Engineer: The target is a YwqK family antitoxin from Helicobacter didelphidarum: MMKKIAFIMIFGALSLQSVGYTSGVVVDSIKSSGDSSHSPECKNNEDKIKGCMERVYYSNGNLLREIPYKDGKIEGIKKEYHENGNLLREIPYKDDKRDGVEKRYGEDGSLRFSITFENGKAISGKCGNGKTIDSQKLRELWRLDKSRLGCD

The starting minibinder is: MEEKFLKFIEENGLEEEKPLLLELFKEAIEKGVILSEDNFFTNVDFISNKIAKNTSPDKAEKKAELFVDFLIKLKEEQ

Modelled complex:
């Protein structure tokens, strides 16, 4: 080989064919969408350019995830939920990257911890009790069980 | 390469996710994915969004993190 094959790739740009790929989950065809949400439901990639919200549901019908898109990228606050319907976390995005304060909650609604991101990188963190997350644990965030952040 | 992938799946109990992860693994190898601090969580988010259809977001995130870490380690061995 005359040179290494080195591609700059973000999986979001090389997605599997359909936005609706699931493990047999029914898409949101029966929900009462369109309540106070001002973003239309994402139906295709053109909608993701114009601005839309993608919703994913648990098998029990409860909301699992909401992903805001603009200009073909995740833009705004992604929300994820516990199976019981309570908020699990909020993640702010800018240009497909985590940017802002991620907040993570327990099934009872209590704040577990928050992580501040800048341009996709974790730069600081706090436990729900206010304790600062150790910088070494923060640098290894992707390799740690989140229960090991030292918030206990 | 494929042998390392199959071992990774077995060691982490990812049999249910294997079809998705295999497709992503083949794509990553074929196109030469470059991973860095700048795109780690972006790649985790993409993968976890695909896993979480019937899995809690916490579990889906952990599985995605394991896979991205596997790809990083595989690249570092080269």
């Amino acid at each position: 080989m005359m040179k290494k094959i080195a591609f700059i790739m973000i999986f979001g740009a090389l997605s599997l064919q359909s936005v609706g790929y699931t493990s047999g989950v029914v898409v949101d065809s029966i929900k009462s969408s369109g309540d106070s949400s001002h973003s239309p439901e994402c139906k295709n990639n053109e909608d993701k350019i114009k601005g839309c919200m993608e919703r994913v549901y648990y098998s029990n019908g409860n909301l699992l995830r909401e992903i805001p898109y603009k200009d073909g990228k995740i833009e705004g606050i992604k929300k994820e939920y516990h199976e019981n319907g309570n908020l699990l976390r909020e993640i702010p995005y800018k240009d497909d990257k985590r940017d802002g304060v991620e907040k993570r909650y327990g099934e009872d609604g209590s704040l577990r911890f928050s992580i501040t991101f800048e341009n996709g990188k974790a730069i600081s963190g706090k436990c729900g009790n206010g304790k600062t997350i150790d910088s070494q644990k923060l640098r290894e965030l992707w390799r740690l069980d989140k229960s090991r952040l030292g918030c206990d | 390469m494929e042998e390392k992938f199959l071992k990774f799946i077995e060691e982490n109990g990812l049999e249910e996710e294997k079809p998705l992860l295999l497709e992503l693994f083949k794509e990553a190898i074929e196109k030469g994915v470059i991973l860095s601090e700048d795109n780690f969580f972006t790649n985790v988010d993409f993968i976890s969004n695909k896993i979480a259809k019937n899995t809690s977001p916490d579990k889906a995130e952990k599985k995605a993190e394991l896979f991205v870490d596997f790809l990083i380690k595989l690249k570092e061995e080269q």

Where does it sit?

Analyst: Binder helices 2 to 4 surround target Phe11, while helices 3 and 4 also meet Trp142 and a basic surface including Arg65, Arg89, Arg98 and Arg104. All structures and binding changes here are computed, not measured in a lab.

Engineer: In the model, does F40A tighten or loosen the complex?

Analyst: It tightens it. Alanine in helix 3 still touches target Trp142, as phenylalanine did. The binder shifts, and its Val68 and Asp69 reach that tryptophan too, so the smaller side chain probably makes room. This becomes the baseline.

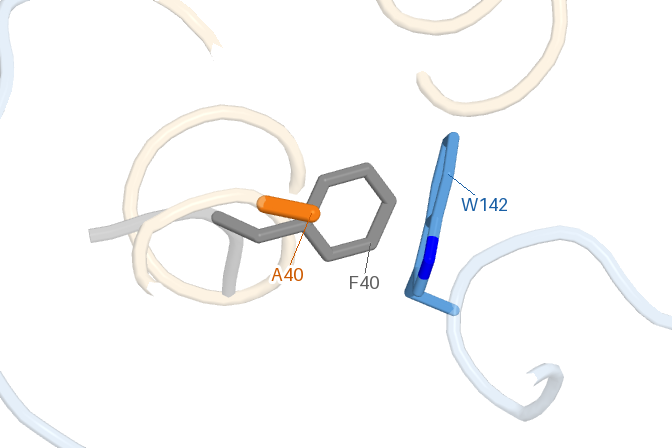
F40A beside target Trp142, with the old side chain gray, the new one orange and target residues blue. Here and below, any dashes link polar atoms that lie close in one sampled model; only those that persist from model to model count as bonds in the text.

Engineer: Does E23A + N49D + E61L reduce predicted affinity?

Analyst: Yes, sharply, leaving no reliable pose. Binder Glu23 had no stable contact, but Asn49 hydrogen-bonded to target Lys78, and Glu61 paired with target Arg89 and Arg104. Leucine cannot form those salt bridges, though the blame can't be divided.

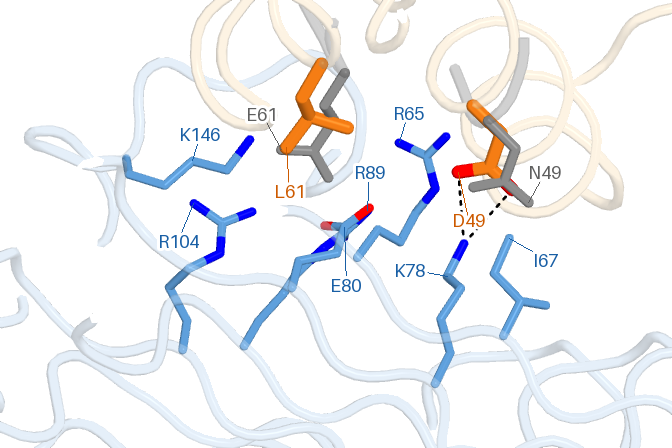
N49D and E61L with target Arg65, Lys78, Arg89 and Arg104.

Engineer: What affinity change is expected for S56T?

Analyst: An increase, so it joins the baseline. Both loop residues only graze target Tyr58. Binder Ser48 gains a backbone hydrogen bond to target Arg65, so the benefit may be indirect.

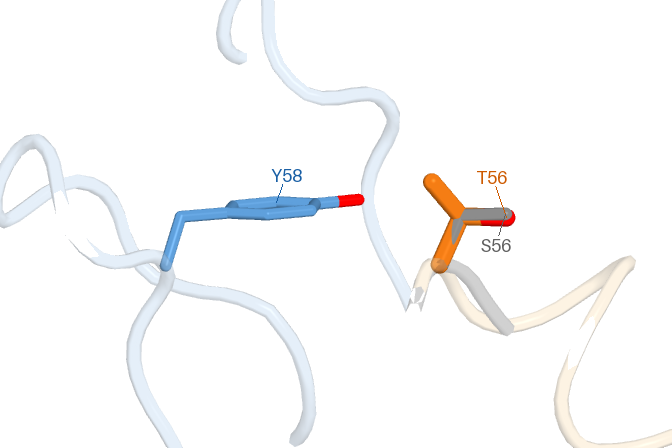
S56T near target Tyr58.

Engineer: If E15Y + N43M + E65D were the only difference from the baseline, would modelled binding stay the same?

Analyst: No, it would fall steeply. Binder position 15 stays off the interface, and Asp65 keeps the salt bridge to target Lys146. Met43 loses asparagine's hydrogen bond to the target's Phe11 backbone, and binder Leu24, Ala28 and Val33 leave that residue. Disrupting this cluster is a plausible cause.

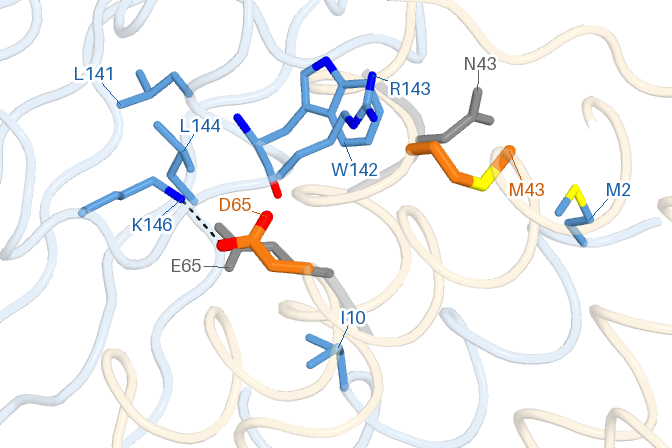
E65D and N43M with target Ile10, Trp142 and Lys146.

Engineer: Is F46H predicted to help, hinder or neither?

Analyst: Neither, really, so it isn't kept. This helix 3 position trades target Phe11 and Gly12 for Ile10. Binder Glu37 gains contacts with target Trp142 and Arg143 while Asn43 loses its hydrogen bond, changes that may cancel.

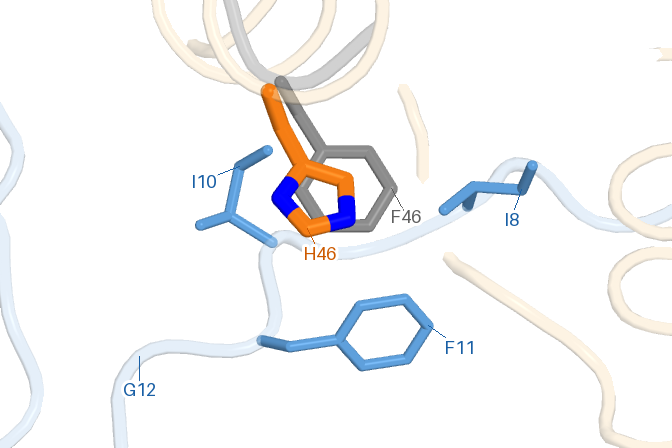
F46H with target Ile10, Phe11 and Gly12.

Engineer: Does A60R tighten or loosen the computed complex?

Analyst: It loosens it greatly. Alanine in helix 4 only brushed target Arg65. Arginine pairs with target Glu80 but sits close to Arg65 and Arg89, and the binder shifts. Repulsion and bulk likely outweigh the new salt bridge.

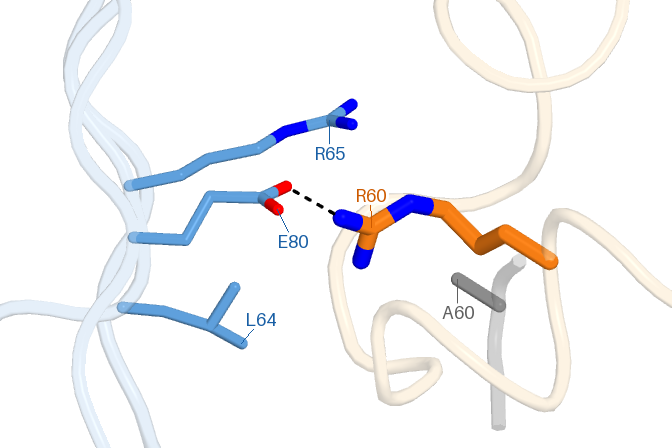
A60R with target Leu64, Arg65 and Glu80.

Engineer: Does F5L + I34E + F46H lower predicted affinity?

Analyst: No, it raises it, and all three enter the baseline. Binder position 5 stays off the interface, and 34 keeps its backbone bond to target Met9. His46 now hydrogen-bonds to the target's Asp96 and Phe11 backbone, which a phenylalanine side chain cannot do. Yet F46H alone was neutral, so the credit belongs to the combination.

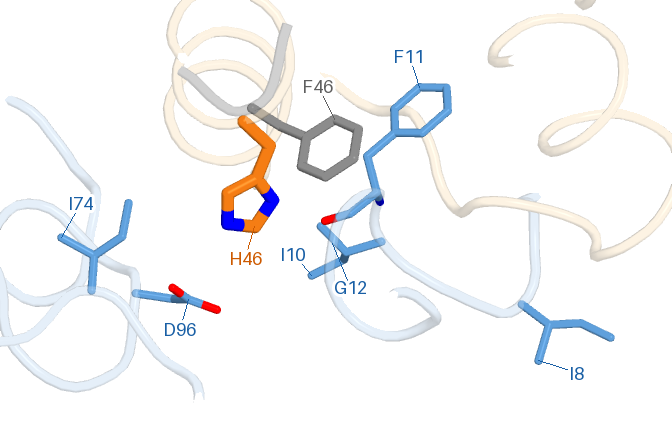
F46H with target Phe11, Ile74 and Asp96.

Engineer: What is the expected affinity change for E61Q?

Analyst: A large decrease. Glutamine is nearly the same shape but uncharged, so helix 4 loses these salt bridges to target Arg89 and Arg104, and the binder moves. The charge appears to be what matters.

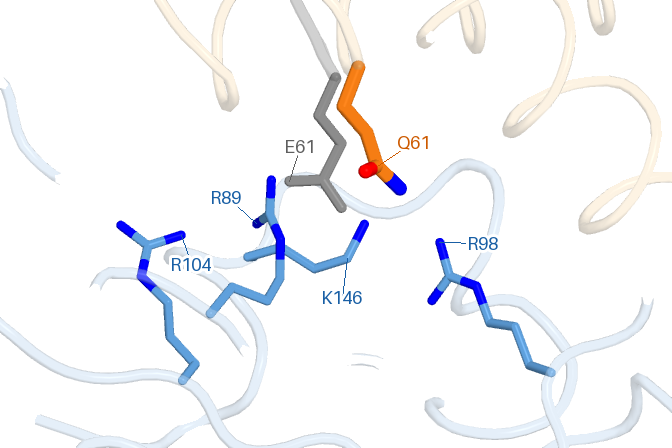
E61Q with target Arg89, Arg98 and Arg104.

Engineer: With only V33G + E34L + A40F changed, would predicted binding hold steady?

Analyst: No, it would drop a long way. The binder's loop loses Val33's packing against target Ile10 and Phe11, plus the backbone bond from 34 to Met9. Restoring binder Phe40 beside target Trp142 also reverses an earlier gain. Any of these could contribute.

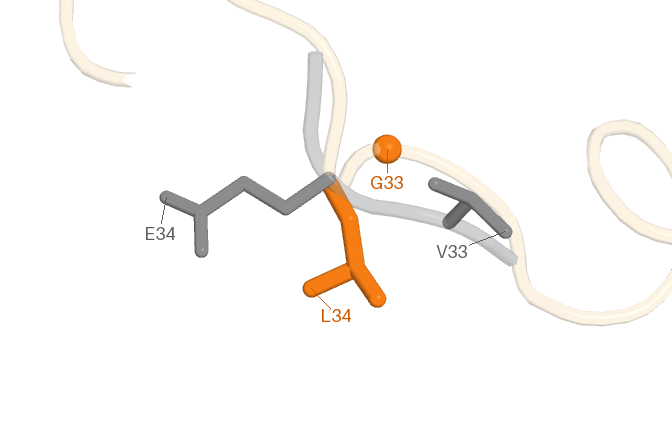
V33G and E34L, with the old binder overlaid on the new pose and no target residue close enough to draw.

Engineer: What's the model's verdict on T55P?

Analyst: A hindrance. Both residues barely reach target Leu64, but the pose changes and binder Ile51 loses its backbone bond to target Arg65. Proline's rigid ring may distort this loop.

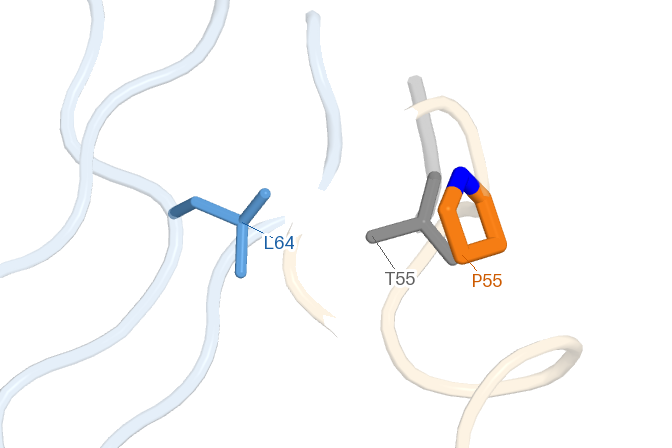
T55P near target Leu64.

Engineer: Is the modelled complex tighter or looser with E65R?

Analyst: Looser. Arginine in helix 4 gains a salt bridge to target Asp145 and hydrogen bonds to the neighbouring backbone. However, it faces target Lys146, the glutamate's former partner, with like charge, and binder Glu61 loses target Arg104. Those costs seem to dominate.

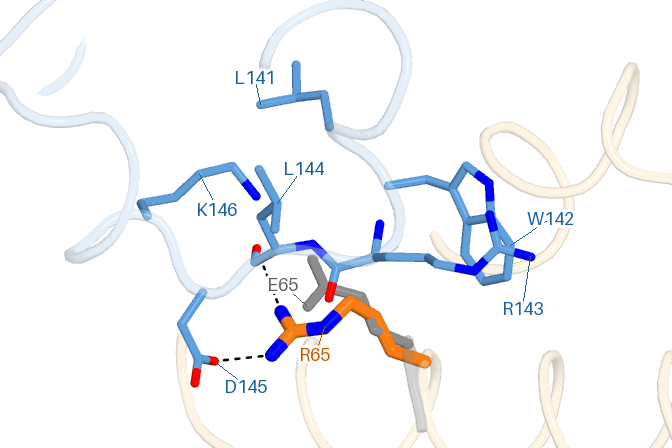
E65R with target Arg143, Leu144, Asp145 and Lys146.

Engineer: Does N49Q reduce computed affinity?

Analyst: Yes. Glutamine keeps the contacts with target Ile67 and Lys78, but the backbone bonds from binder residues 48, 49 and 51 to target Arg65 disappear. The longer side chain may push the end of helix 3 out of position.

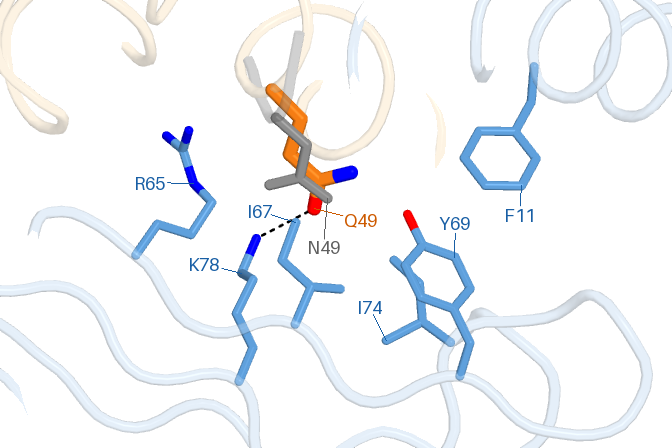
N49Q with target Arg65, Ile67 and Lys78.

Engineer: How is affinity expected to change with E34F?

Analyst: It decreases. The loop's backbone bond moves from target Met9 to Phe7, and the ring rests against Ala6. Binder Val33 loses target Ile10, and Ser48 and Ile51 lose Arg65. The altered pairing may fit the remaining interface less well.

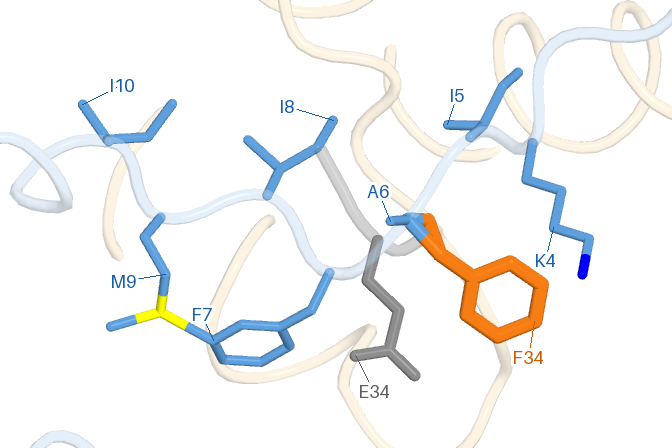
E34F with target Ala6, Phe7 and Met9.

Engineer: Would predicted binding be unchanged by S36T + I51L + D69Q?

Analyst: No, it would decrease. Binder position 36 makes no lasting contact either way. Leu51 loses the backbone bond to target Arg65, and neutral Gln69 touches target Arg143 without aspartate's salt bridge. Either loss could matter.

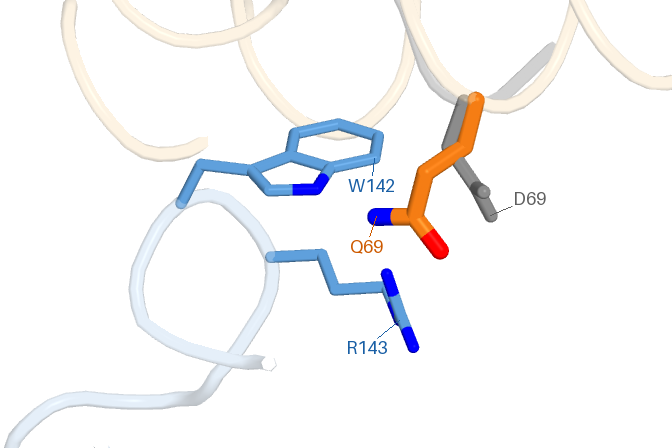
D69Q with target Trp142 and Arg143.

Engineer: Is E34F + F41W + T55Y a predicted help or hindrance?

Analyst: A major hindrance. Binder Phe34 loses the bond to target Met9, and Tyr55 only skims target Leu64. Binder Trp41 keeps most of phenylalanine's partners but loses target Ala122. E34F alone costs less, so the other bulky rings probably add harm, though their shares are unclear.

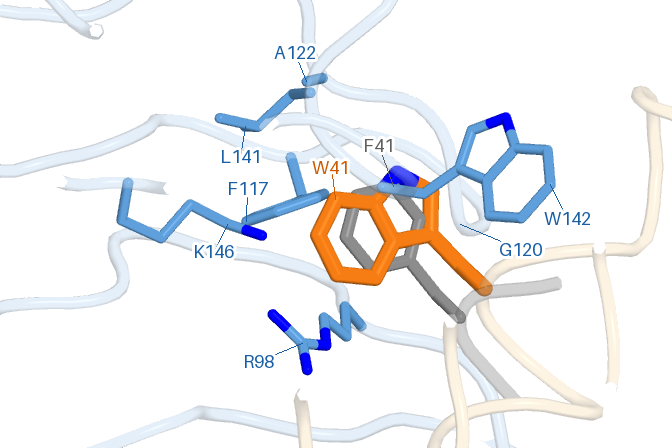
F41W with target Arg98, Phe117, Ala122, Leu141 and Trp142.

Engineer: Does L24E + E61D + E65M tighten or loosen the modelled complex?

Analyst: It loosens it. Binder Glu24 gives up leucine's hydrophobic contact with target Phe11. The shorter Asp61 holds target Arg89 but not Arg104, and neutral Met65 loses the salt bridge to target Lys146. Each is a possible cause.

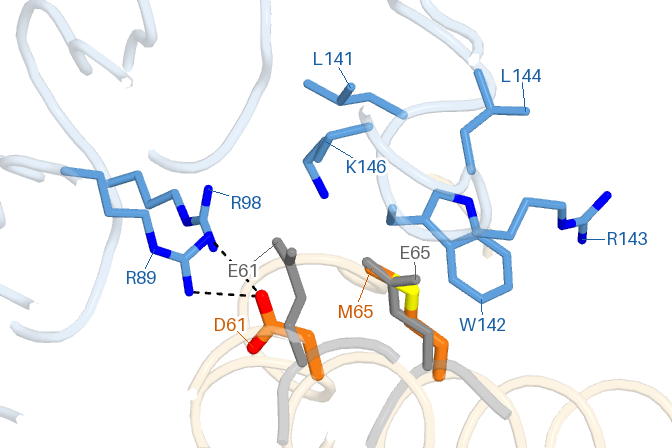
E65M and E61D with target Arg89, Trp142 and Lys146.

Engineer: Does E61Y reduce predicted affinity?

Analyst: Yes. Tyrosine hydrogen-bonds to target Lys78 and Glu80 and lies against Arg89, but forfeits both of glutamate's salt bridges. The new contacts may explain why it suffers less than glutamine.

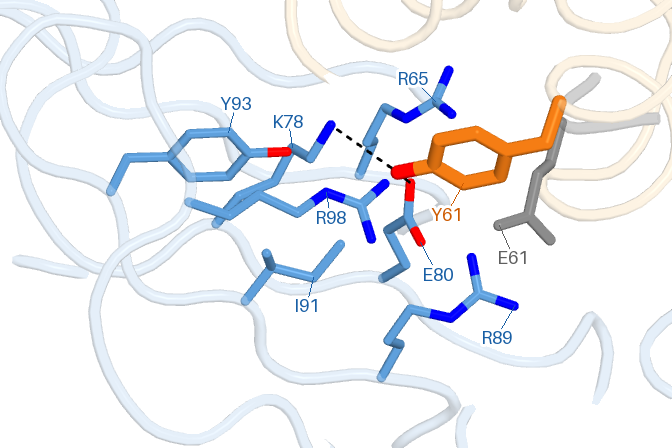
E61Y with target Lys78, Glu80 and Arg89.

Engineer: Which design comes out best overall?

Analyst: The one carrying F5L + I34E + F40A + F46H + S56T, confidently modelled and predicted to bind far better than the start: MEEKLLKFIEENGLEEEKPLLLELFKEAIEKGVELSEDNAFTNVDHISNKIAKNTTPDKAEKKAELFVDFLIKLKEEQ

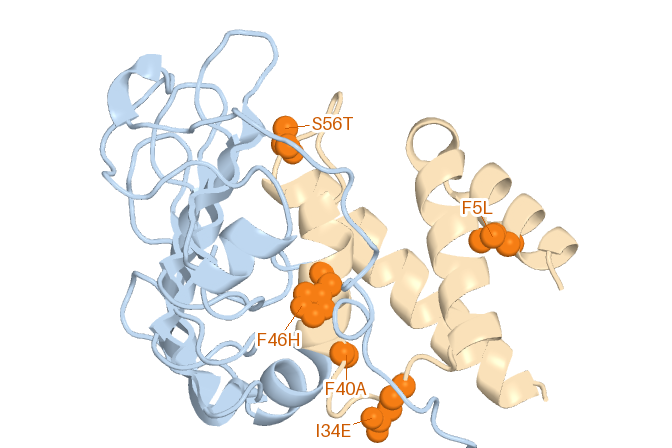
The final complex, with the target pale blue, the binder pale orange and side chains that differ from the start as orange spheres.

Engineer: So what does this target want from a binder?

Analyst: The predictions favor hydrophobic packing around target Phe11 from binder Leu24, Ala28, Val33, Ile47 and Leu71, with hydrogen bonds from Asn43 and His46, the latter alongside Leu5 and Glu34. Near target Trp142, they favor a small residue at binder position 40, with Phe41 retained.

The basic surface appears to want acidic partners, most clearly binder Glu61, along with Glu65 and probably Asp69. Binder Asn49 and Thr56 go with a pose that keeps backbone bonds to target Arg65.

The predictions argue against neutralizing binder position 61, placing arginine at 60 or 65, lengthening 49, or putting phenylalanine at 34 or proline at 55. A new contact is a poor trade when it disturbs those already in place.